# Fitting a nanobody to a type I restriction endonuclease

A valine juts from a short helix in the middle of this site, with a strand edge on one side and a charged loop on the other. The target is a type I restriction endonuclease from Caulobacteraceae, and the binder is a nanobody. All structures and binding effects here are computed, and only experiments could confirm them.

Target sequence: MSEYRLAEKPALDALTSMGYAALHHEAAMVMRQEANRVLLKSVLLEALQALNEGLGAEDAEAIYSDLSTLSDNEEWQRRLRGAYSRRLKGEAKDKPVTLIDFKRPDRNRYHVVRQFKVEAQRSRIADLVVFVNGIPLVVIEAKCPLKAADRSGQAFEQIKQYERDIPRLFYPNAFNIVTDGMATLYGATGAPAKFYAPWPDPWGATSCGPMATCRPTRQSSTSPRT

Starting nanobody: QVQLVESGGSLVQPGGSLRLSCAASGRTFGLEGLGWFRQAPGKEREFVAAIFLSTGSLNYADSAKGRFTLSRDNTKNTVYLQMNSLKPDDTAVYYCAALIKERSGSSPEYELYWGQGTQVTVSS

Co-folded model of the target and the binder:
Amino acid sequence: MSEYRLAEKPALDALTSMGYAALHHEAAMVMRQEANRVLLKSVLLEALQALNEGLGAEDAEAIYSDLSTLSDNEEWQRRLRGAYSRRLKGEAKDKPVTLIDFKRPDRNRYHVVRQFKVEAQRSRIADLVVFVNGIPLVVIEAKCPLKAADRSGQAFEQIKQYERDIPRLFYPNAFNIVTDGMATLYGATGAPAKFYAPWPDPWGATSCGPMATCRPTRQSSTSPRT
Amino acid sequence: QVQLVESGGSLVQPGGSLRLSCAASGRTFGLEGLGWFRQAPGKEREFVAAIFLSTGSLNYADSAKGRFTLSRDNTKNTVYLQMNSLKPDDTAVYYCAALIKERSGSSPEYELYWGQGTQVTVSS
């Protein structure tokens, strides 16, 4: 138990130092509707209205409902990058809807939830889930002992288990992280362990805003010190 | 520390109604959400309903939609849960919960604070 806290705490501390607001799963239920749903509804509704001129509460509810039924990761990523349009109430034409503001990242809402439970036929609890505007973009599994090069280890099997058992969490997912506090690997949803790449300094080397809005540095070749 | 005082729990017959209230007092800086969870004997505590205070946004668990209505005194840190069409499955201790955004060291963190609970029993 304390080994997992030692691996989880560096990631959590890095995220909170970037401005992510931390909370436990139970506290997140105030923002969330049900434990079988993965969006932080209250946060998403607020962000939609703040980021999109003329988008009212009824429009935001409709968008929440639409996103809640989307089960295609590729389409999620297209929408997150700005390829999403809707007919707003009282308007004749479709209008772009911004889910994440990449030009003004300080306008987004940033949360990290510890022990994120997703209820399903086989319910699972993810160690950390990173949210932008209430959308779960990164799943982090913290394990000890874990060797940095062990791509078939227990942490990878647990991520694969989550992908099978609680797939809803991964539909909007940008990538997964496996860490033991000393070494960190990252990989796309669905990738086998051998395609997870080392992330030499994920928690302190590069400042580009919240981690979920930046591509991981491919190696340490471009990481600044301090 | 925030203090939460619940009231209104009672024994009612199936199909009946109750109104629960919760007043938040004491240290309320950072209070961002207020609502209700419940715990039946032998079960995990589960979310019922909450209001996100900055926007007035309401969240309801699926089990509460259409039967329970959460409302807020427009001038106070007090919330009410109107429970209608009560069923035996609604029998539980109902806890008021406050979501407070706190600064822990240099970082923001949300904490959930609990009242002592009020018993609701739905039985003939």

Numbering runs sequentially along each chain, with no antibody scheme. Target residues are labelled as such, and all others are the binder's.

Initially, the binder's CDR3 loop lies along the strand, where Pro108 and Tyr110 make backbone hydrogen bonds with target Ala22. Leu99 covers target Ala27 and the central valine, Val30, while Leu112 meets target Glu26 and Ala27. In CDR2, Phe52 rests against target Ser42.

## Trial 1

Pro108Leu/Tyr110Phe/Leu112Asp is predicted to be very harmful. No reliable pose emerges, so the new contacts are unknown. One suspect is Asp112, which puts a negative charge where leucine lay against target Glu26.

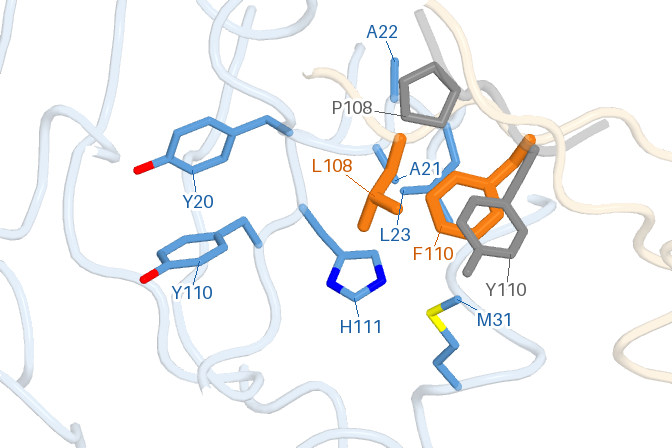
Tyr110Phe and Pro108Leu are overlaid on the earlier pose near target Ala21, Ala22 and Leu23, with old side chains gray, new ones orange and target residues blue. These views use one predicted model apiece and draw its polar contacts as dashes; only those that persist from model to model count as bonds in the text.

## Trial 2

Leu99Lys/Tyr110Arg gives a large predicted loss. The original residues cover target Ala21, Leu23, Ala27, Val30 and Met31, all nonpolar. The variant cannot be placed with confidence, plausibly because this surface offers buried positive charges no partner.

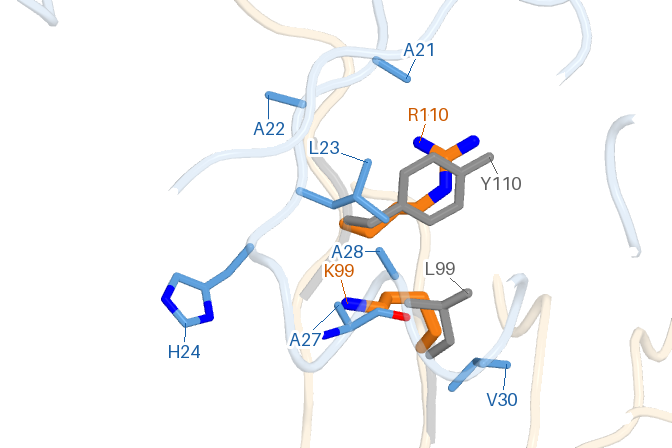
Tyr110Arg and Leu99Lys are overlaid on the earlier pose beside target Leu23, Ala27 and Val30.

## Trial 3

Pro108Ile/Leu112Arg brings a large predicted loss. Arginine could in principle pair with target Glu26, but no convincing complex forms. Losing leucine's fit against the helix may be the cost, though neither replacement is tested alone.

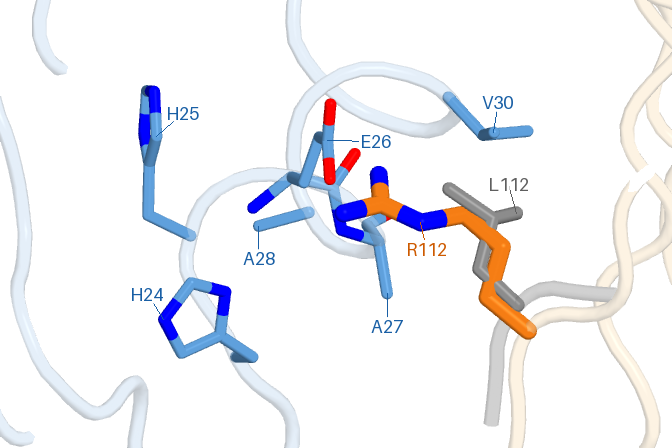
Leu112Arg is superimposed on the earlier pose near target Glu26 and Ala27.

## Trial 4

Leu99Ile/Pro108Ile is predicted to be helpful and becomes the running best. Ile99 still covers target Ala27 and Val30, and Ile108 keeps both the contact with target Ala21 and the backbone bond to target Ala22. Tyr110 gains a backbone bond to target His24, while Arg45 loses its salt bridge to target Glu26. Isoleucine favors extended backbones, so the pair may help CDR3 line up with the strand.

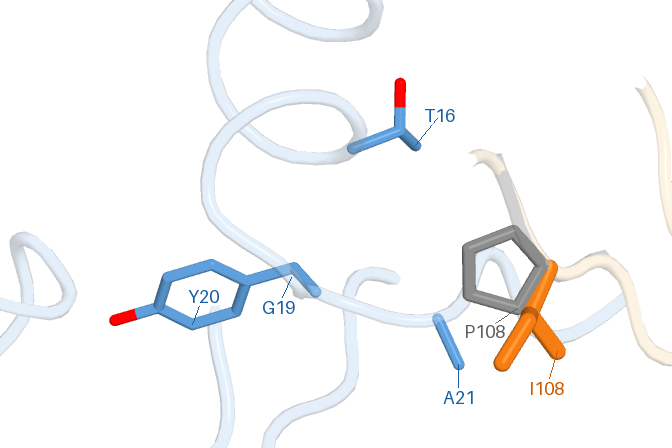
Pro108Ile is shown beside target Tyr20 and Ala21.

## Trial 5

With Phe52Trp/Ser107His/Ile108Tyr, the predicted loss is large. Trp52 keeps phenylalanine's contacts, and His107 adds a hydrogen bond to the backbone of target Thr16. However, Tyr108 only grazes the strand and loses the bond to target Ala22, and Asp62 loses its salt bridge to target Arg37. These losses may outweigh the new bond.

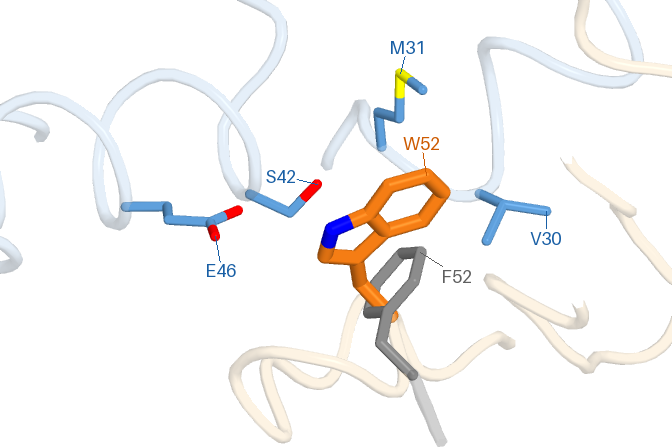
Phe52Trp appears with target Val30, Met31 and Ser42.

## Trial 6

Asn59Ile/Ser107Tyr/Tyr110Trp is predicted to be strongly harmful. Tyr107 spreads over target Leu12, Thr16 and Ala22, and Trp110 keeps its backbone bonds. But isoleucine cannot reproduce Asn59's hydrogen bond to the backbone of target Val30, and Phe52 leaves target Met31 and Ser42. Extra contact in CDR3 may come at the expense of CDR2.

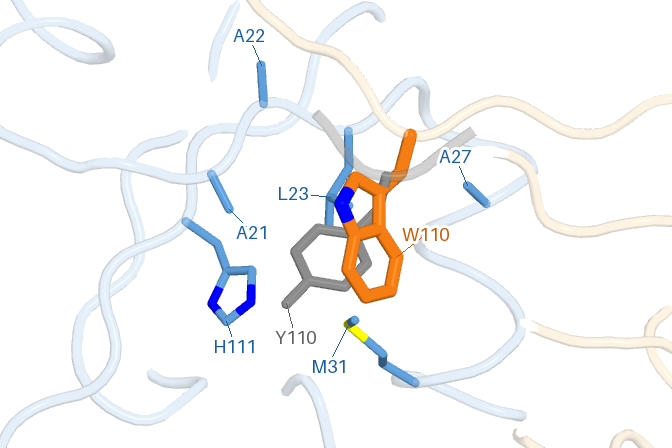
Tyr110Trp is drawn among target Ala22, Leu23 and Met31.

## Trial 7

Phe52Val/Glu109Asp produces a large predicted loss. Valine only brushes target Val30 and Ser42, which phenylalanine covered, and Asp109 gives up the contact with target Ala22. The binder shifts, and Glu44 loses its salt bridge to target Lys117. The shorter side chains may fill the interface too poorly to hold it in place.

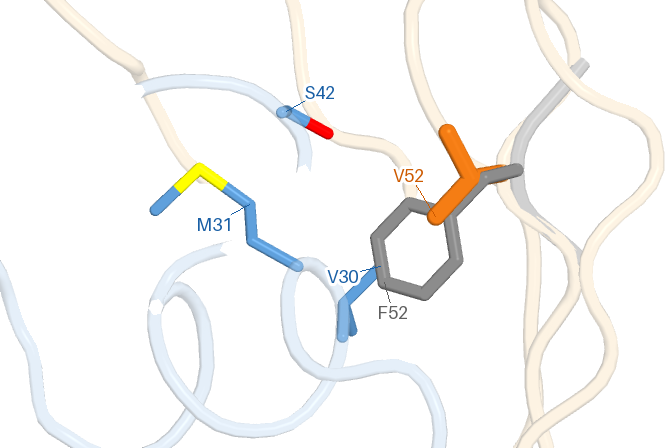
Phe52Val is shown near target Val30, Met31 and Ser42, with the old binder overlaid on the new pose.

## Trial 8

For Ile99Asp/Ser107Gln, the prediction is a large loss. There is no dependable pose to inspect. Ser107 had little contact to lose, so the likelier cause is aspartate, which is costly to strip of water against target Ala27 and Val30.

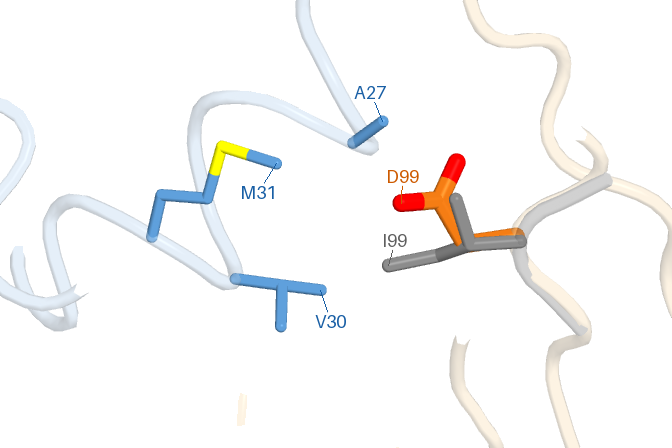
Ile99Asp is overlaid on the earlier pose by target Ala27, Val30 and Met31.

## Trial 9

Phe52Met/Ile99Phe/Ile108Leu is predicted to be harmless, but offers no gain and is not kept. Leu108 preserves isoleucine's contacts. Met52 retains only a light touch on target Val30, while Phe99 extends its position's reach to target Leu23 and Met31. Broader packing at one position may offset thinner packing at the other.

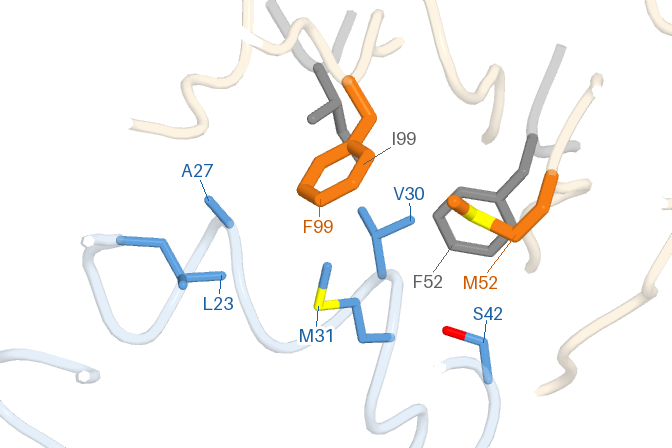
Ile99Phe and Phe52Met appear with target Leu23, Ala27, Val30 and Met31.

## Trial 10

Phe52Asn/Ile108Glu is predicted to be very harmful. Asn52 hardly reaches target Val30 and Ser42. Glu108 keeps the backbone bond to target Ala22 but no longer rests on target Ala21. Both replacements trade nonpolar contact for a polar group, which probably contributes to the loss.

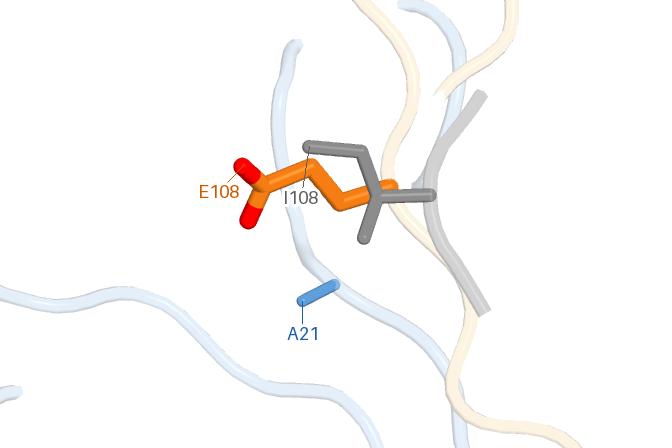
Ile108Glu is shown next to target Ala21.

## Trial 11

Phe52Leu/Ile99Arg/Leu112Tyr leads to a large predicted loss. All the replaced residues touched the central helix, and the variant finds no trustworthy pose. Arg99 again brings charge to target Ala27 and Val30, although the other replacements may share the blame.

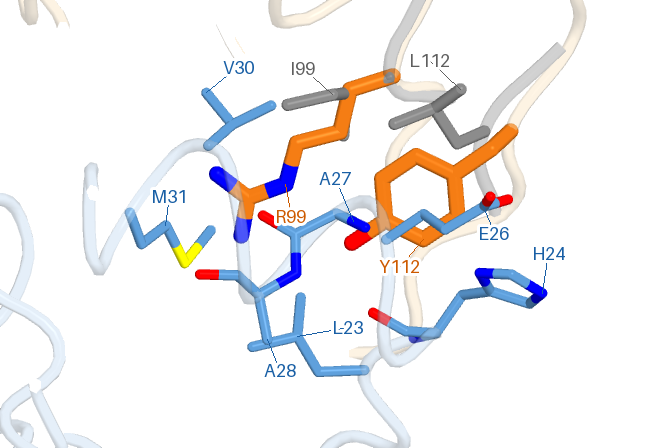
Leu112Tyr and Ile99Arg are superimposed on the earlier pose near target Glu26, Ala27 and Val30.

## Trial 12

Phe52Tyr/Asn59Ala is predicted to be harmful. Tyr52 stays on target Val30 and Ser42 but loses target Met31. Ala59 still touches target Gln33, yet lacks the amide that bonded to the backbone of target Val30. Either change could account for the result.

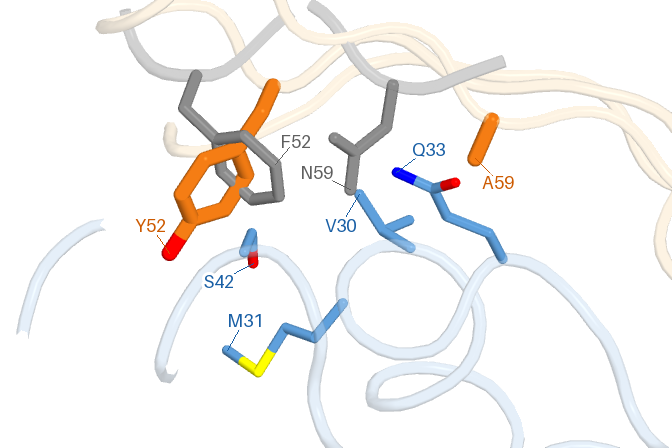
Phe52Tyr and Asn59Ala are drawn with target Val30, Met31, Gln33 and Ser42.

## Trial 13

Phe52Pro/Ser106Asn comes out as a predicted loss. Asn106, like serine, only skims target Thr16. Pro52 keeps target Ser42 but abandons target Val30 and Met31, and Asp62 loses its backbone bond to target Glu34. Removal of the aromatic ring seems the likelier cause.

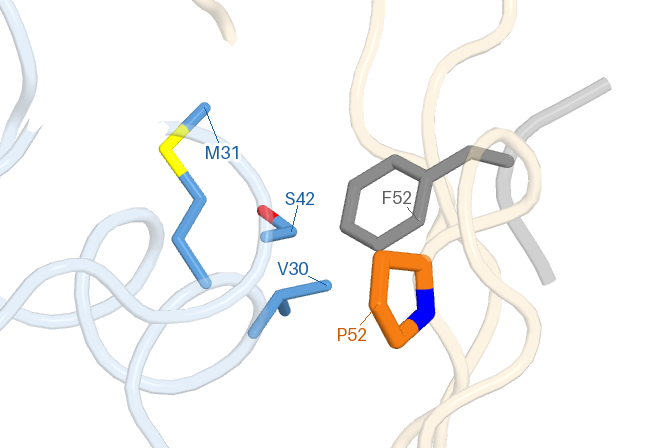
Phe52Pro appears beside target Val30, Met31 and Ser42.

## Trial 14

Gly33Ala/Tyr110Phe yields a predicted gain, and both replacements join the running best. Phe110 keeps tyrosine's backbone bonds and its packing against target Ala21 and Leu23, and also reaches target His111. Ala33, in CDR1, has no lasting target contact, just like the glycine. Dropping the hydroxyl may suit this largely nonpolar patch, or alanine may steady the nanobody itself.

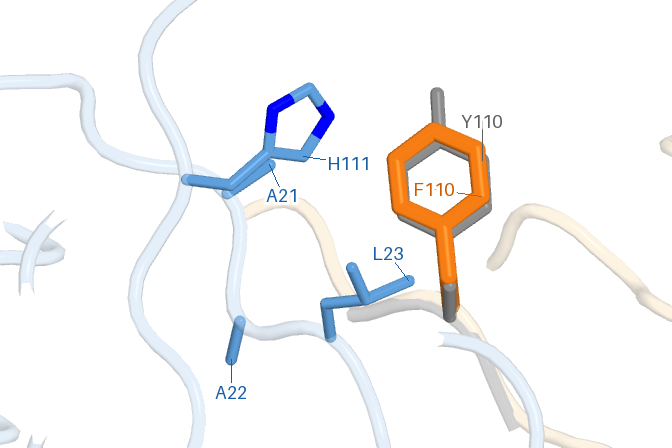
Tyr110Phe is shown with target Ala21, Ala22, Leu23 and His111.

## Trial 15

Ser107Tyr/Phe110Leu/Leu112Ser is predicted to be severely harmful. Tyr107 exchanges a hydrogen bond to target Thr16 for packing. Leu110 loses target Ala21 and His111, along with the backbone bond to target His24, and Ser112 lets go of target Glu26. The smaller side chains probably loosen CDR3 on both strand and helix.

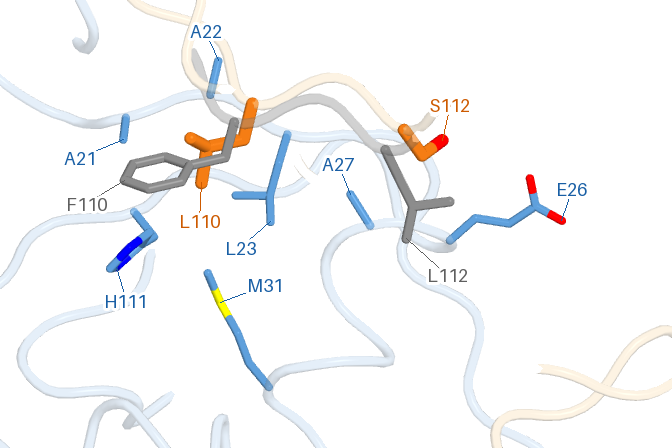
Phe110Leu and Leu112Ser are drawn near target Ala21, Leu23, Glu26 and His111.

## Trial 16

Phe52Asp/Glu109Asp results in a large predicted loss. The variant has no well-defined pose. Glu109 was only lightly touching target Ala22, so suspicion falls mainly on Asp52, a charge replacing the ring over target Val30 and Met31.

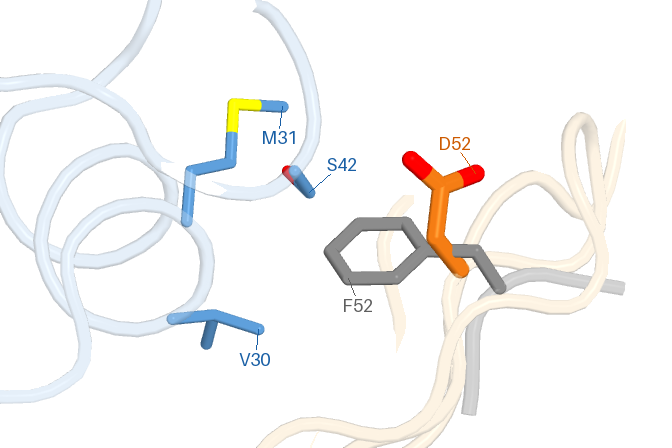
Phe52Asp is overlaid on the earlier pose beside target Val30, Met31 and Ser42.

## Trial 17

Ser54Arg/Ser57Leu/Glu109Thr is predicted to be helpful and is carried forward. Neither CDR2 serine had a stable target contact. Now Arg54 forms a salt bridge with target Glu46, and Leu57 lies against target Ser42 and Leu45. Thr109, like glutamate, only grazes target Ala22, so the gain probably comes from the added hold on this neighboring helix.

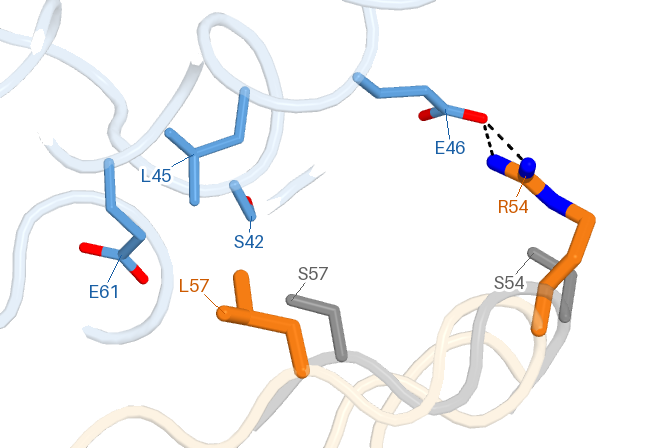
Ser57Leu and Ser54Arg appear with target Ser42, Leu45 and Glu46.

## What this target wants

The best design overall comes from trial 17 and carries Gly33Ala/Ser54Arg/Ser57Leu/Leu99Ile/Pro108Ile/Glu109Thr/Tyr110Phe. It shows a large predicted gain over the start, with a confidently modelled interface.

Final nanobody: QVQLVESGGSLVQPGGSLRLSCAASGRTFGLEALGWFRQAPGKEREFVAAIFLRTGLLNYADSAKGRFTLSRDNTKNTVYLQMNSLKPDDTAVYYCAAIIKERSGSSITFELYWGQGTQVTVSS

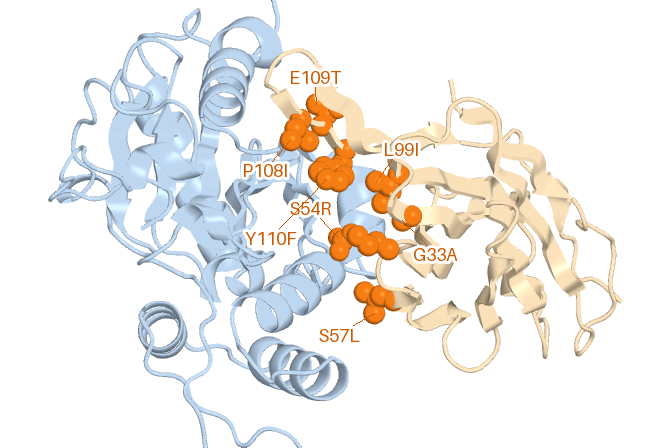
The whole final complex shows the target in pale blue and the binder in pale orange, with side chains that differ from the start as orange spheres.

Every trial combines replacements, so preferences at single positions are inferences. In CDR3, the predictions favor backbone pairing with target Ala22 and His24, supported by nonpolar side chains: isoleucine at 99 and 108, phenylalanine at 110 and leucine at 112. Phe99 and Leu108 also appear tolerable.

In CDR2, they favor Phe52 over target Val30 and Met31, Asn59 for bonding to the target backbone, and a positive Arg54 with a nonpolar Leu57 on the neighboring helix. Framework Glu44 and Asp62 supply flanking salt bridges to target Lys117 and Arg37.

The predictions argue against charge at binder position 99, small or polar residues at 52, and giving up Asn59 or Leu112. They favor keeping the core around target Val30 nonpolar and placing charges at the rim, where an opposite charge is within reach.